Target, a response regulator receiver domain-containing protein from Bacteroidota: MDTAKILVIGNHPEIMQIILRLINNKPEWNGTGAFTCDEAIAMLTEQPFQMVLMGAGIREEENNRLCKFVSTNMPNIPVVQHYGGGSGLLFAEIYEALAPK

Starting design, a minibinder of 78 residues: SMMVRRQTRELHEIAKDILELLRKFKREGNTEELRGAIQMLAFLLKHSVSDVDKEGIDQELVAKIKKIIAQIEKELNN

Predicted starting complex, target first:
């Protein structure tokens, strides 16, 4: 079964709980949560993921460190950024590009 | 199918929870970062609702979910 594995990084438990419920509502997706950049890097090193979703509350320095790690070690894995007041259409386009057809 | 009906019922509960969380954040005076988190949740919800909507099942419930999504988006801009 080809399940797209999505790593979600965020430090807010209520947001994380809802994100994982949404992801896992789709049988072709499997969501895993990490609350720190170090936890995320460990998970990325231990198993394959198809997408990284940056959530709320991650400091800029940690966001940059994770993005650099992914671009250096796993350049084919997209990192979708959290936008404060940003365009939901951009997120929709990126996420749909990753969905199985 | 029964799977799609379960998915749709769960999406309805999720939609209500997102709206309630947004309202909680606004009452607490939370930061722009938390607003962005709600926008991300709304995006994911819209994507999942679009998928179940294609099945043509539970159209009344799907319509209720879409109304909640519209309310979330409206309150995000206030």
């Amino acid at each position: 079964m080809d399940t797209a594995k999505i790593l979600v990084i965020g430090n807010h438990p209520e947001i994380m709980q809802i994100i994982l419920r949404l992801i896992n509502n789709k049988p072709e997706w499997n969501g895993t949560g990490a609350f720190t950049c170090d936890e995320a890097i460990a998970m990325l090193t231990e198993q394959p993921f198809q997408m990284v979703l940056m959530g709320a509350g991650i400091r800029e320095e940690e966001n940059n460190r994770l993005c650099k790690f992914v671009s250096t070690n796993m350049p084919n894995i997209p990192v979708v950024q959290h936008y404060g007041g940003g365009s939901g259409l951009l997120f929709a386009e990126i996420y749909e590009a990753l969905a199985p057809k | 199918s029964m799977m799609v009906r379960r998915q749709t019922r769960e999406l309805h509960e999720i939609a209500k929870d997102i709206l309630e969380l947004l309202r909680k954040f606004k009452r607490e005076g939370n930061t722009e970062e938390l607003r962005g988190a709600i926008q991300m949740l709304a995006f994911l919800l819209k994507h999942s609702v679009s998928d179940v909507d294609k099945e043509g099942i539970d159209q009344e419930l799907v319509a209720k979910i879409k109304k909640i999504i519209a309310q979330i988006e409206k309150e995000l801009n206030n």

The site was a largely helical surface on the target, where hydrophobic Ile15, Ile18, Ile19, Leu22 and Phe91 lay beside polar His12, Glu14, Arg21, Asn25 and Lys26. The binder met it with helices 1 and 2. All structures and effects on binding were computed, and none was measured. Each mutant was made from and compared with the reference, the best design up to that point.

The substitution p.Ile14Trp, in helix 1, had a strongly negative predicted effect. Tryptophan kept isoleucine's contacts with target Arg21 and Leu22 and added Asn25, but binder Gln7 lost its packing and a backbone hydrogen bond to that asparagine, and binder Met3 left target Pro27. The bulky ring probably pushed the start of the helix away.

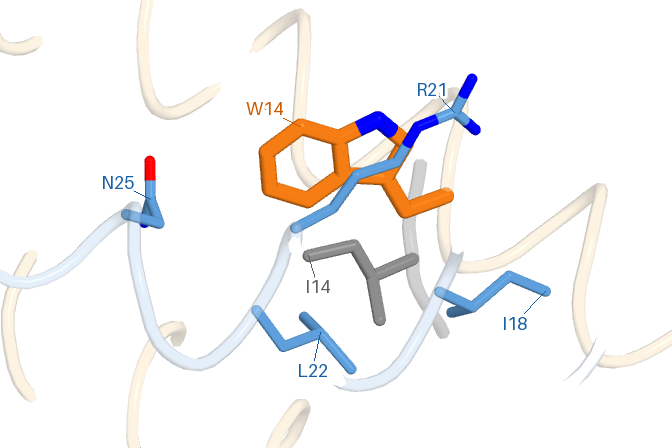
Binder p.Ile14Trp is shown with the old side chain in gray, the new one in orange, and target Ile18, Arg21, Leu22 and Asn25 in blue. These views use one predicted model apiece and draw its polar contacts as dashes; a bond that most other predictions lack is treated as absent in the text.

Together, p.Glu10Leu in helix 1 and p.Ala37Glu in helix 2 were predicted to be neutral. Leucine gave up a hydrogen bond to target Asn25, while the new glutamate kept alanine's contact with target Ile15 and reached Ala56. Either both changes mattered little or they offset each other.

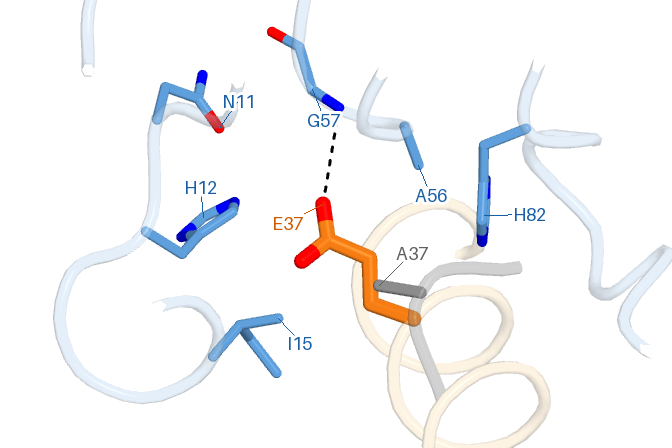
Binder p.Ala37Glu is shown with target His12, Ile15 and Ala56.

For p.Leu45Val, in helix 2, the predicted effect was neutral. Valine still rested against target Leu22, suggesting that a smaller aliphatic side chain could do the same job.

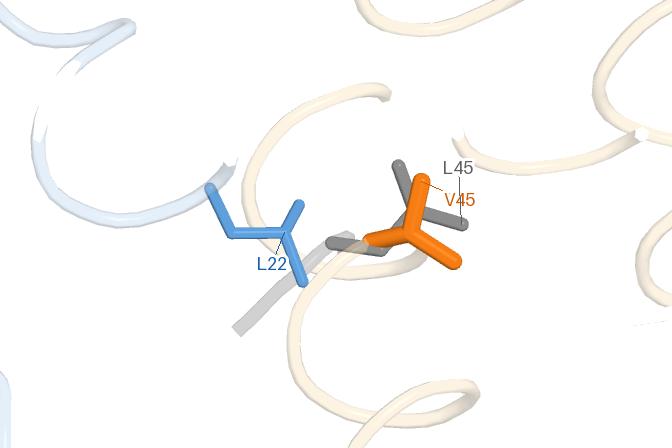
Binder p.Leu45Val appears beside target Leu22.

A mutant combining p.Met3Val and p.Leu11Ile in helix 1 left predicted binding about the same. Binder Val3 lacked methionine's contact with target Pro27, and binder Ile11 only grazed target Asn25, against which leucine had packed. Both original contacts seemed dispensable.

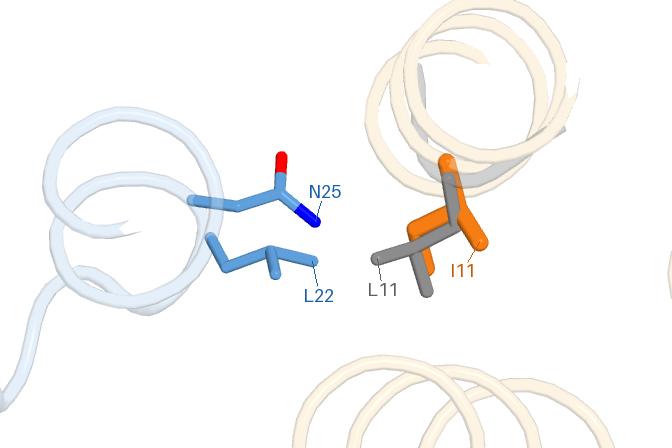
Binder p.Leu11Ile is drawn with target Leu22 and Asn25.

With p.Ala37Phe the predicted effect was positive, and this mutant replaced the starting design as the reference. Alanine had touched only target Ile15, whereas the ring also reached His12 and Ala56. Since glutamate had lengthened this side chain without evident benefit, the gain probably came from adding nonpolar surface.

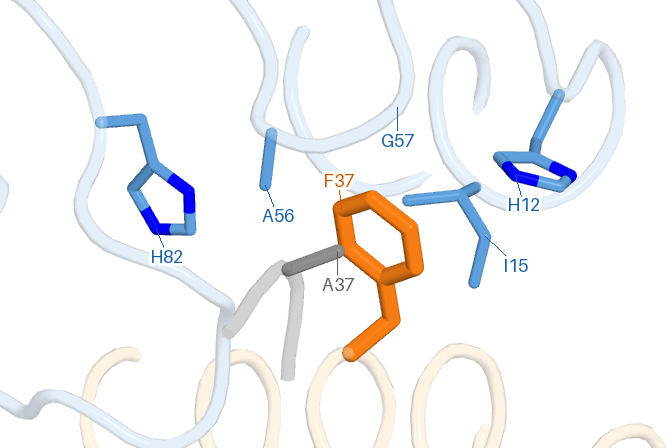
Binder p.Ala37Phe is shown near target His12, Ile15 and Ala56.

The predicted effect of p.Glu33Tyr, in helix 2, was negligible. A hydrogen bond to target His12 gave way to glancing contacts with target Asn11 and Gly57. Binder Phe37 also picked up target Tyr83 and Gly84, with no net benefit.

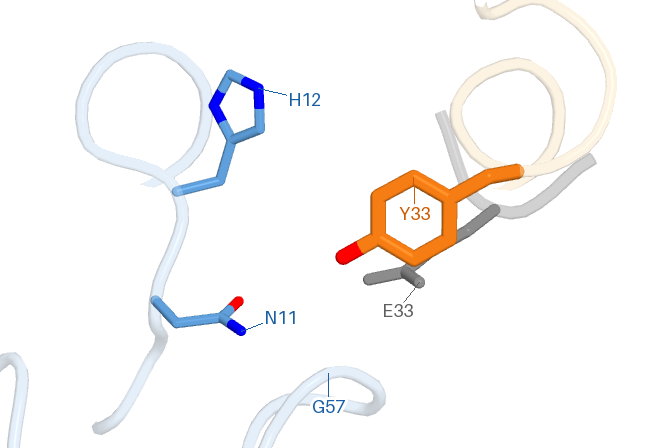
Binder p.Glu33Tyr appears with target Asn11, His12 and Gly57.

In helix 1, p.Asp17Thr was predicted to be neutral. It exchanged a salt bridge to target Arg21 for packing against target Ile18, and the nonpolar contact may have made up for the lost charge pair.

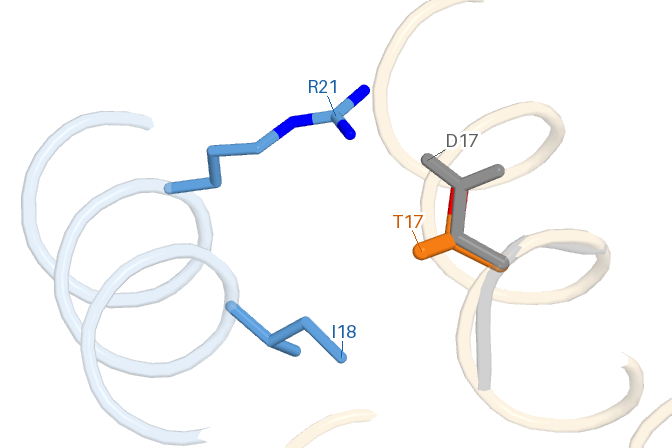
Binder p.Asp17Thr is drawn beside target Ile18 and Arg21.

Pairing p.Glu13Asn in helix 1 with p.Phe43Leu in helix 2 made no appreciable difference to the prediction. Binder residue 13 only brushed target Arg21 in either form. At position 43, contact moved along a target loop from Gly86 and Gly88 to Ser87 and Gly88, so the aromatic ring appeared unnecessary.

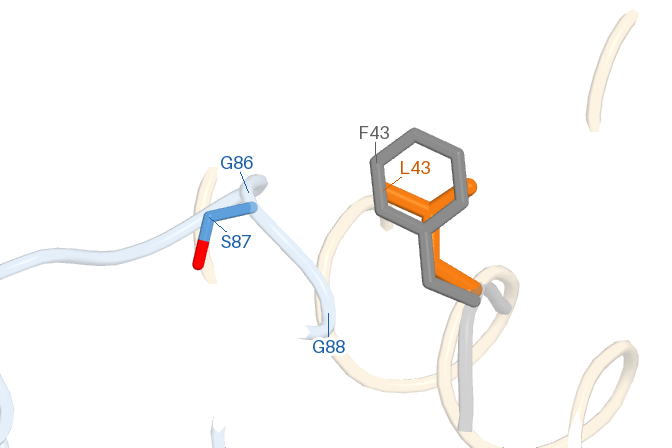
Binder p.Phe43Leu is shown with target Gly86, Ser87 and Gly88.

The helix 2 substitution p.Leu44Met had a positive predicted effect and joined p.Ala37Phe in the reference. Methionine lay against target Leu22, Leu90 and Phe91, as leucine had. Nearby, binder Phe37 traded target Ala56 for Tyr83 and Gly84, and binder Met40 traded target His82 for Tyr83. The flexible, unbranched side chain may have let the helix settle better, although its own contacts did not explain the gain.

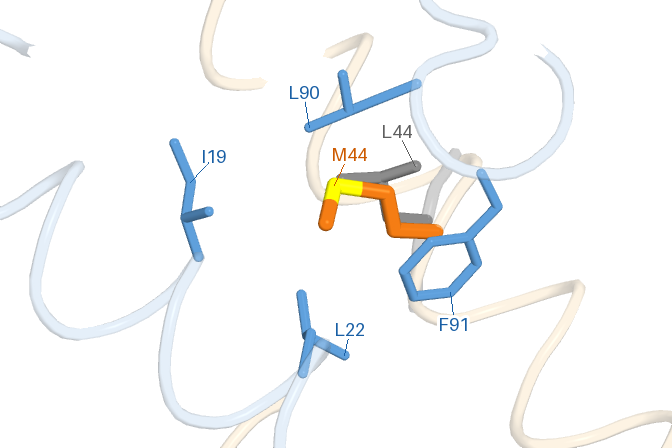
Binder p.Leu44Met appears among target Ile19, Leu22, Leu90 and Phe91.

For p.Leu45Lys, the predicted effect was large and negative. Lysine lost leucine's packing against target Leu22 and found no stable partner. The binder shifted on the target, and its Phe37 and Met40 both lost target Tyr83. A charge was probably poorly tolerated at a hydrophobic spot that had accepted leucine and valine.

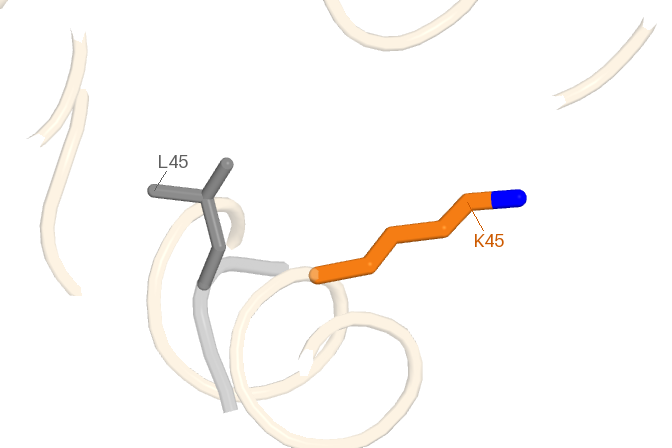
Binder p.Leu45Lys is shown with the old binder superimposed on the new pose.

The mutant carrying p.Phe37Leu and the loop substitution p.Ile57Val was neutral in the prediction. Leucine held target His12 and Ile15 but let go of Tyr83 and Gly84, and binder residue 57 had no lasting target contact before or after. A sizeable nonpolar side chain thus seemed sufficient at position 37, even without a ring.

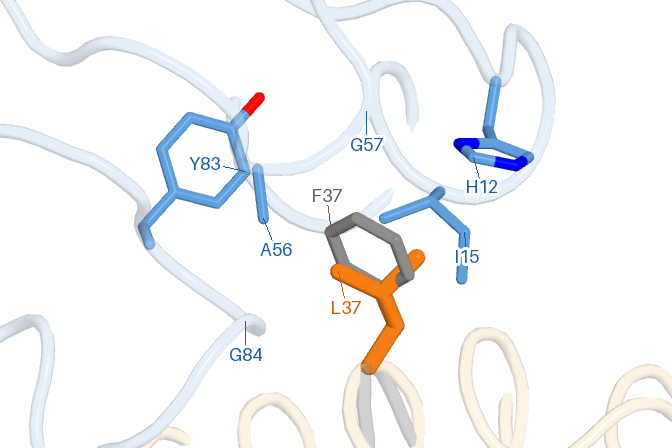
Binder p.Phe37Leu is drawn with target His12, Ile15, Tyr83 and Gly84.

Predicted binding hardly changed with p.Leu21Phe in helix 1. The ring kept the contact with target Glu14 and added Ile15, but binder Lys24 and Phe25, respectively, stopped packing against those residues. Contact appeared simply to pass between neighbours.

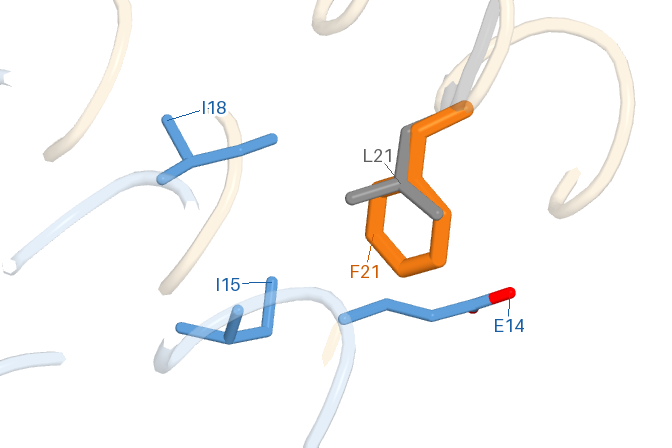
Binder p.Leu21Phe appears with target Glu14, Ile15 and Ile18.

The charge reversal p.Lys24Asp, in helix 1, had a neutral predicted effect. Lysine's packing and salt bridge with target Glu14 both disappeared, and aspartate formed nothing lasting in their place. Salt bridges near solvent often contribute little, which may have applied here.

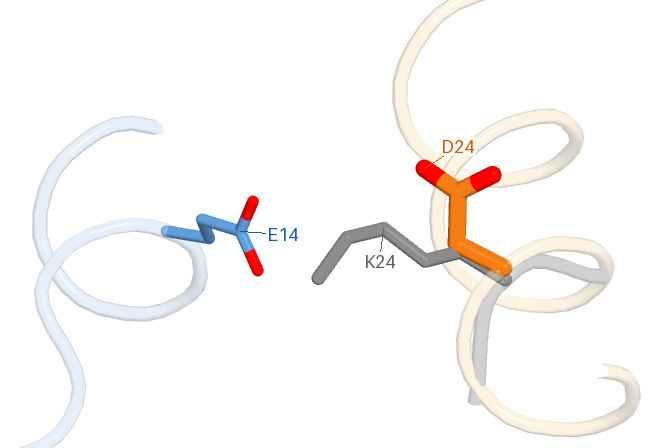
Binder p.Lys24Asp is shown with target Glu14.

When p.Phe37Met and p.Phe43Asn were combined, the predicted effect was positive, and both entered the reference. Methionine retained target Ile15, Tyr83 and Gly84 while giving up His12. Asparagine replaced packing against target Gly88 with a hydrogen bond to its backbone. An amide suits the accessible backbone of a glycine-rich loop, but neither substitution was tested alone, so the credit belonged to the pair.

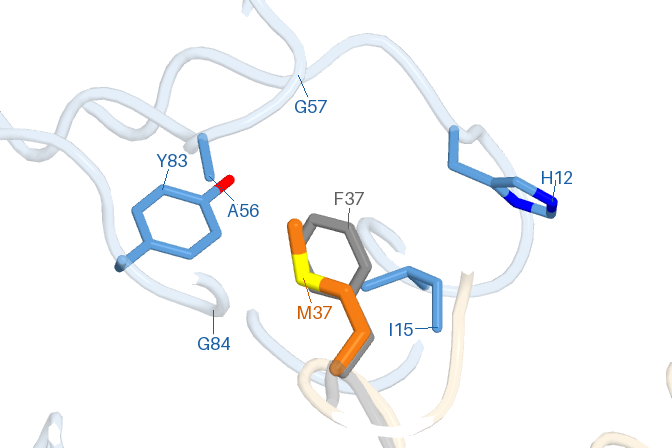
Binder p.Phe37Met is drawn near target His12, Ile15, Tyr83 and Gly84.

In helix 2, p.Ser48Leu had essentially no predicted effect. Serine had only skimmed target Leu22, Asn25, Lys26 and Phe91, and leucine packed against them all. Binder Met44 lost target Ile19, however, which may have cancelled any benefit.

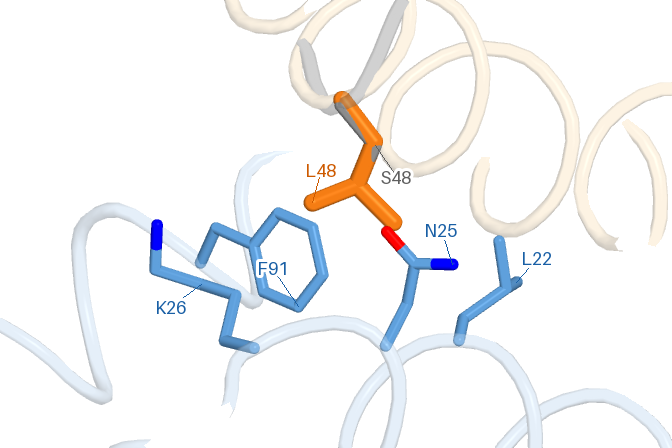
Binder p.Ser48Leu appears among target Leu22, Asn25, Lys26 and Phe91.

The prediction for p.Leu34Glu with p.Asp51Glu, both in helix 2, was neutral. Packing between binder residue 34 and target His12 dwindled to a light touch, while the longer acid at position 51 preserved the salt bridge to target Lys26.

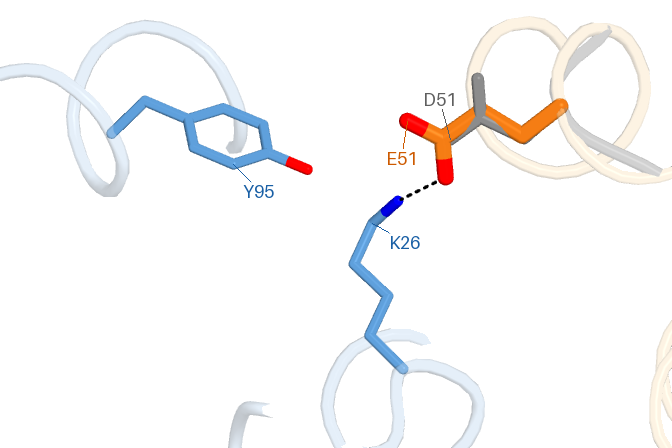
Binder p.Asp51Glu is shown beside target Lys26 and Tyr95.

The mutant p.Lys24His was predicted to match the reference. Histidine kept neither the packing nor the salt bridge with target Glu14, further evidence that this pairing was optional.

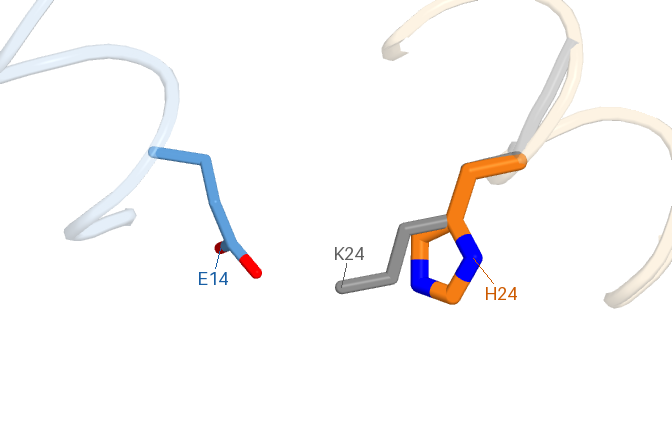
Binder p.Lys24His is drawn with target Glu14.

Combining p.Leu45Phe with p.Asp51Asn gave a strongly negative predicted effect. Phenylalanine still contacted target Leu22, but asparagine lost the salt bridge to target Lys26 and only grazed that residue and Tyr95. Binder Met37 also lost target Gly84, and binder Met40 and Asn43 lost target Gly88. The larger ring may have displaced helix 2, the missing charge may have loosened it, or both.

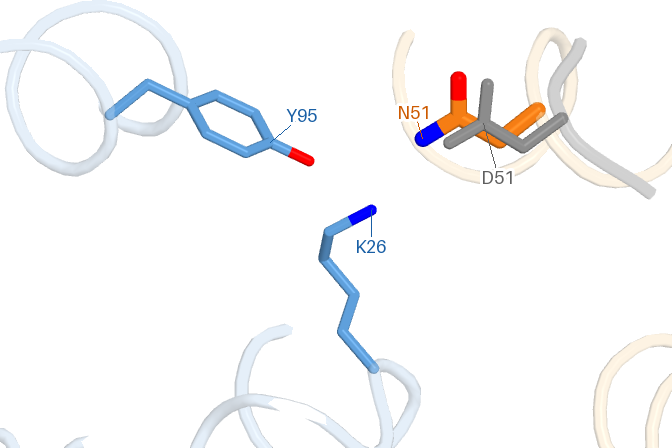
Binder p.Asp51Asn appears with target Lys26 and Tyr95.

The best design overall carried p.Ala37Met, p.Phe43Asn and p.Leu44Met relative to the start. Its predicted binding was far better, and its interface was modelled with confidence.

Final sequence: SMMVRRQTRELHEIAKDILELLRKFKREGNTEELRGMIQMLANMLKHSVSDVDKEGIDQELVAKIKKIIAQIEKELNN

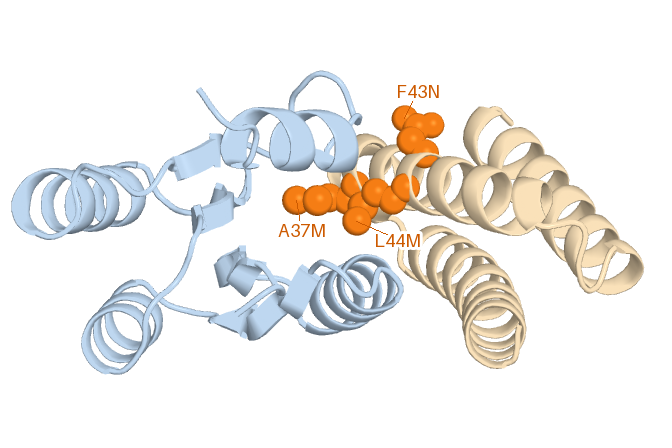
The final complex is shown with the target in pale blue, the binder in pale orange and the side chains that differ from the start as orange spheres.

The predictions favored a nonpolar face on binder helix 2. Position 37, over target Ile15, suited a sizeable hydrophobic side chain. Position 44, against target Leu22, Leu90 and Phe91, did better with methionine than leucine, and position 45, on target Leu22, accepted leucine or valine. Binder Ile18, Met40 and Leu41 completed the hydrophobic core of the interface but were never varied. Among polar contacts, the best design used binder Asn43, favored jointly with Met37, to reach the backbone of target Gly88, and kept an acid at position 51 opposite target Lys26.

On binder helix 1, the predictions favored keeping Ile14 against target Arg21 and Leu22, while the salt bridges from binder positions 17 and 24 were expendable. They disfavored tryptophan at 14, lysine at 45, and phenylalanine at 45 combined with loss of the acid at 51. Extra bulk at binder positions 21 and 48 brought new contacts but no predicted gain in binding.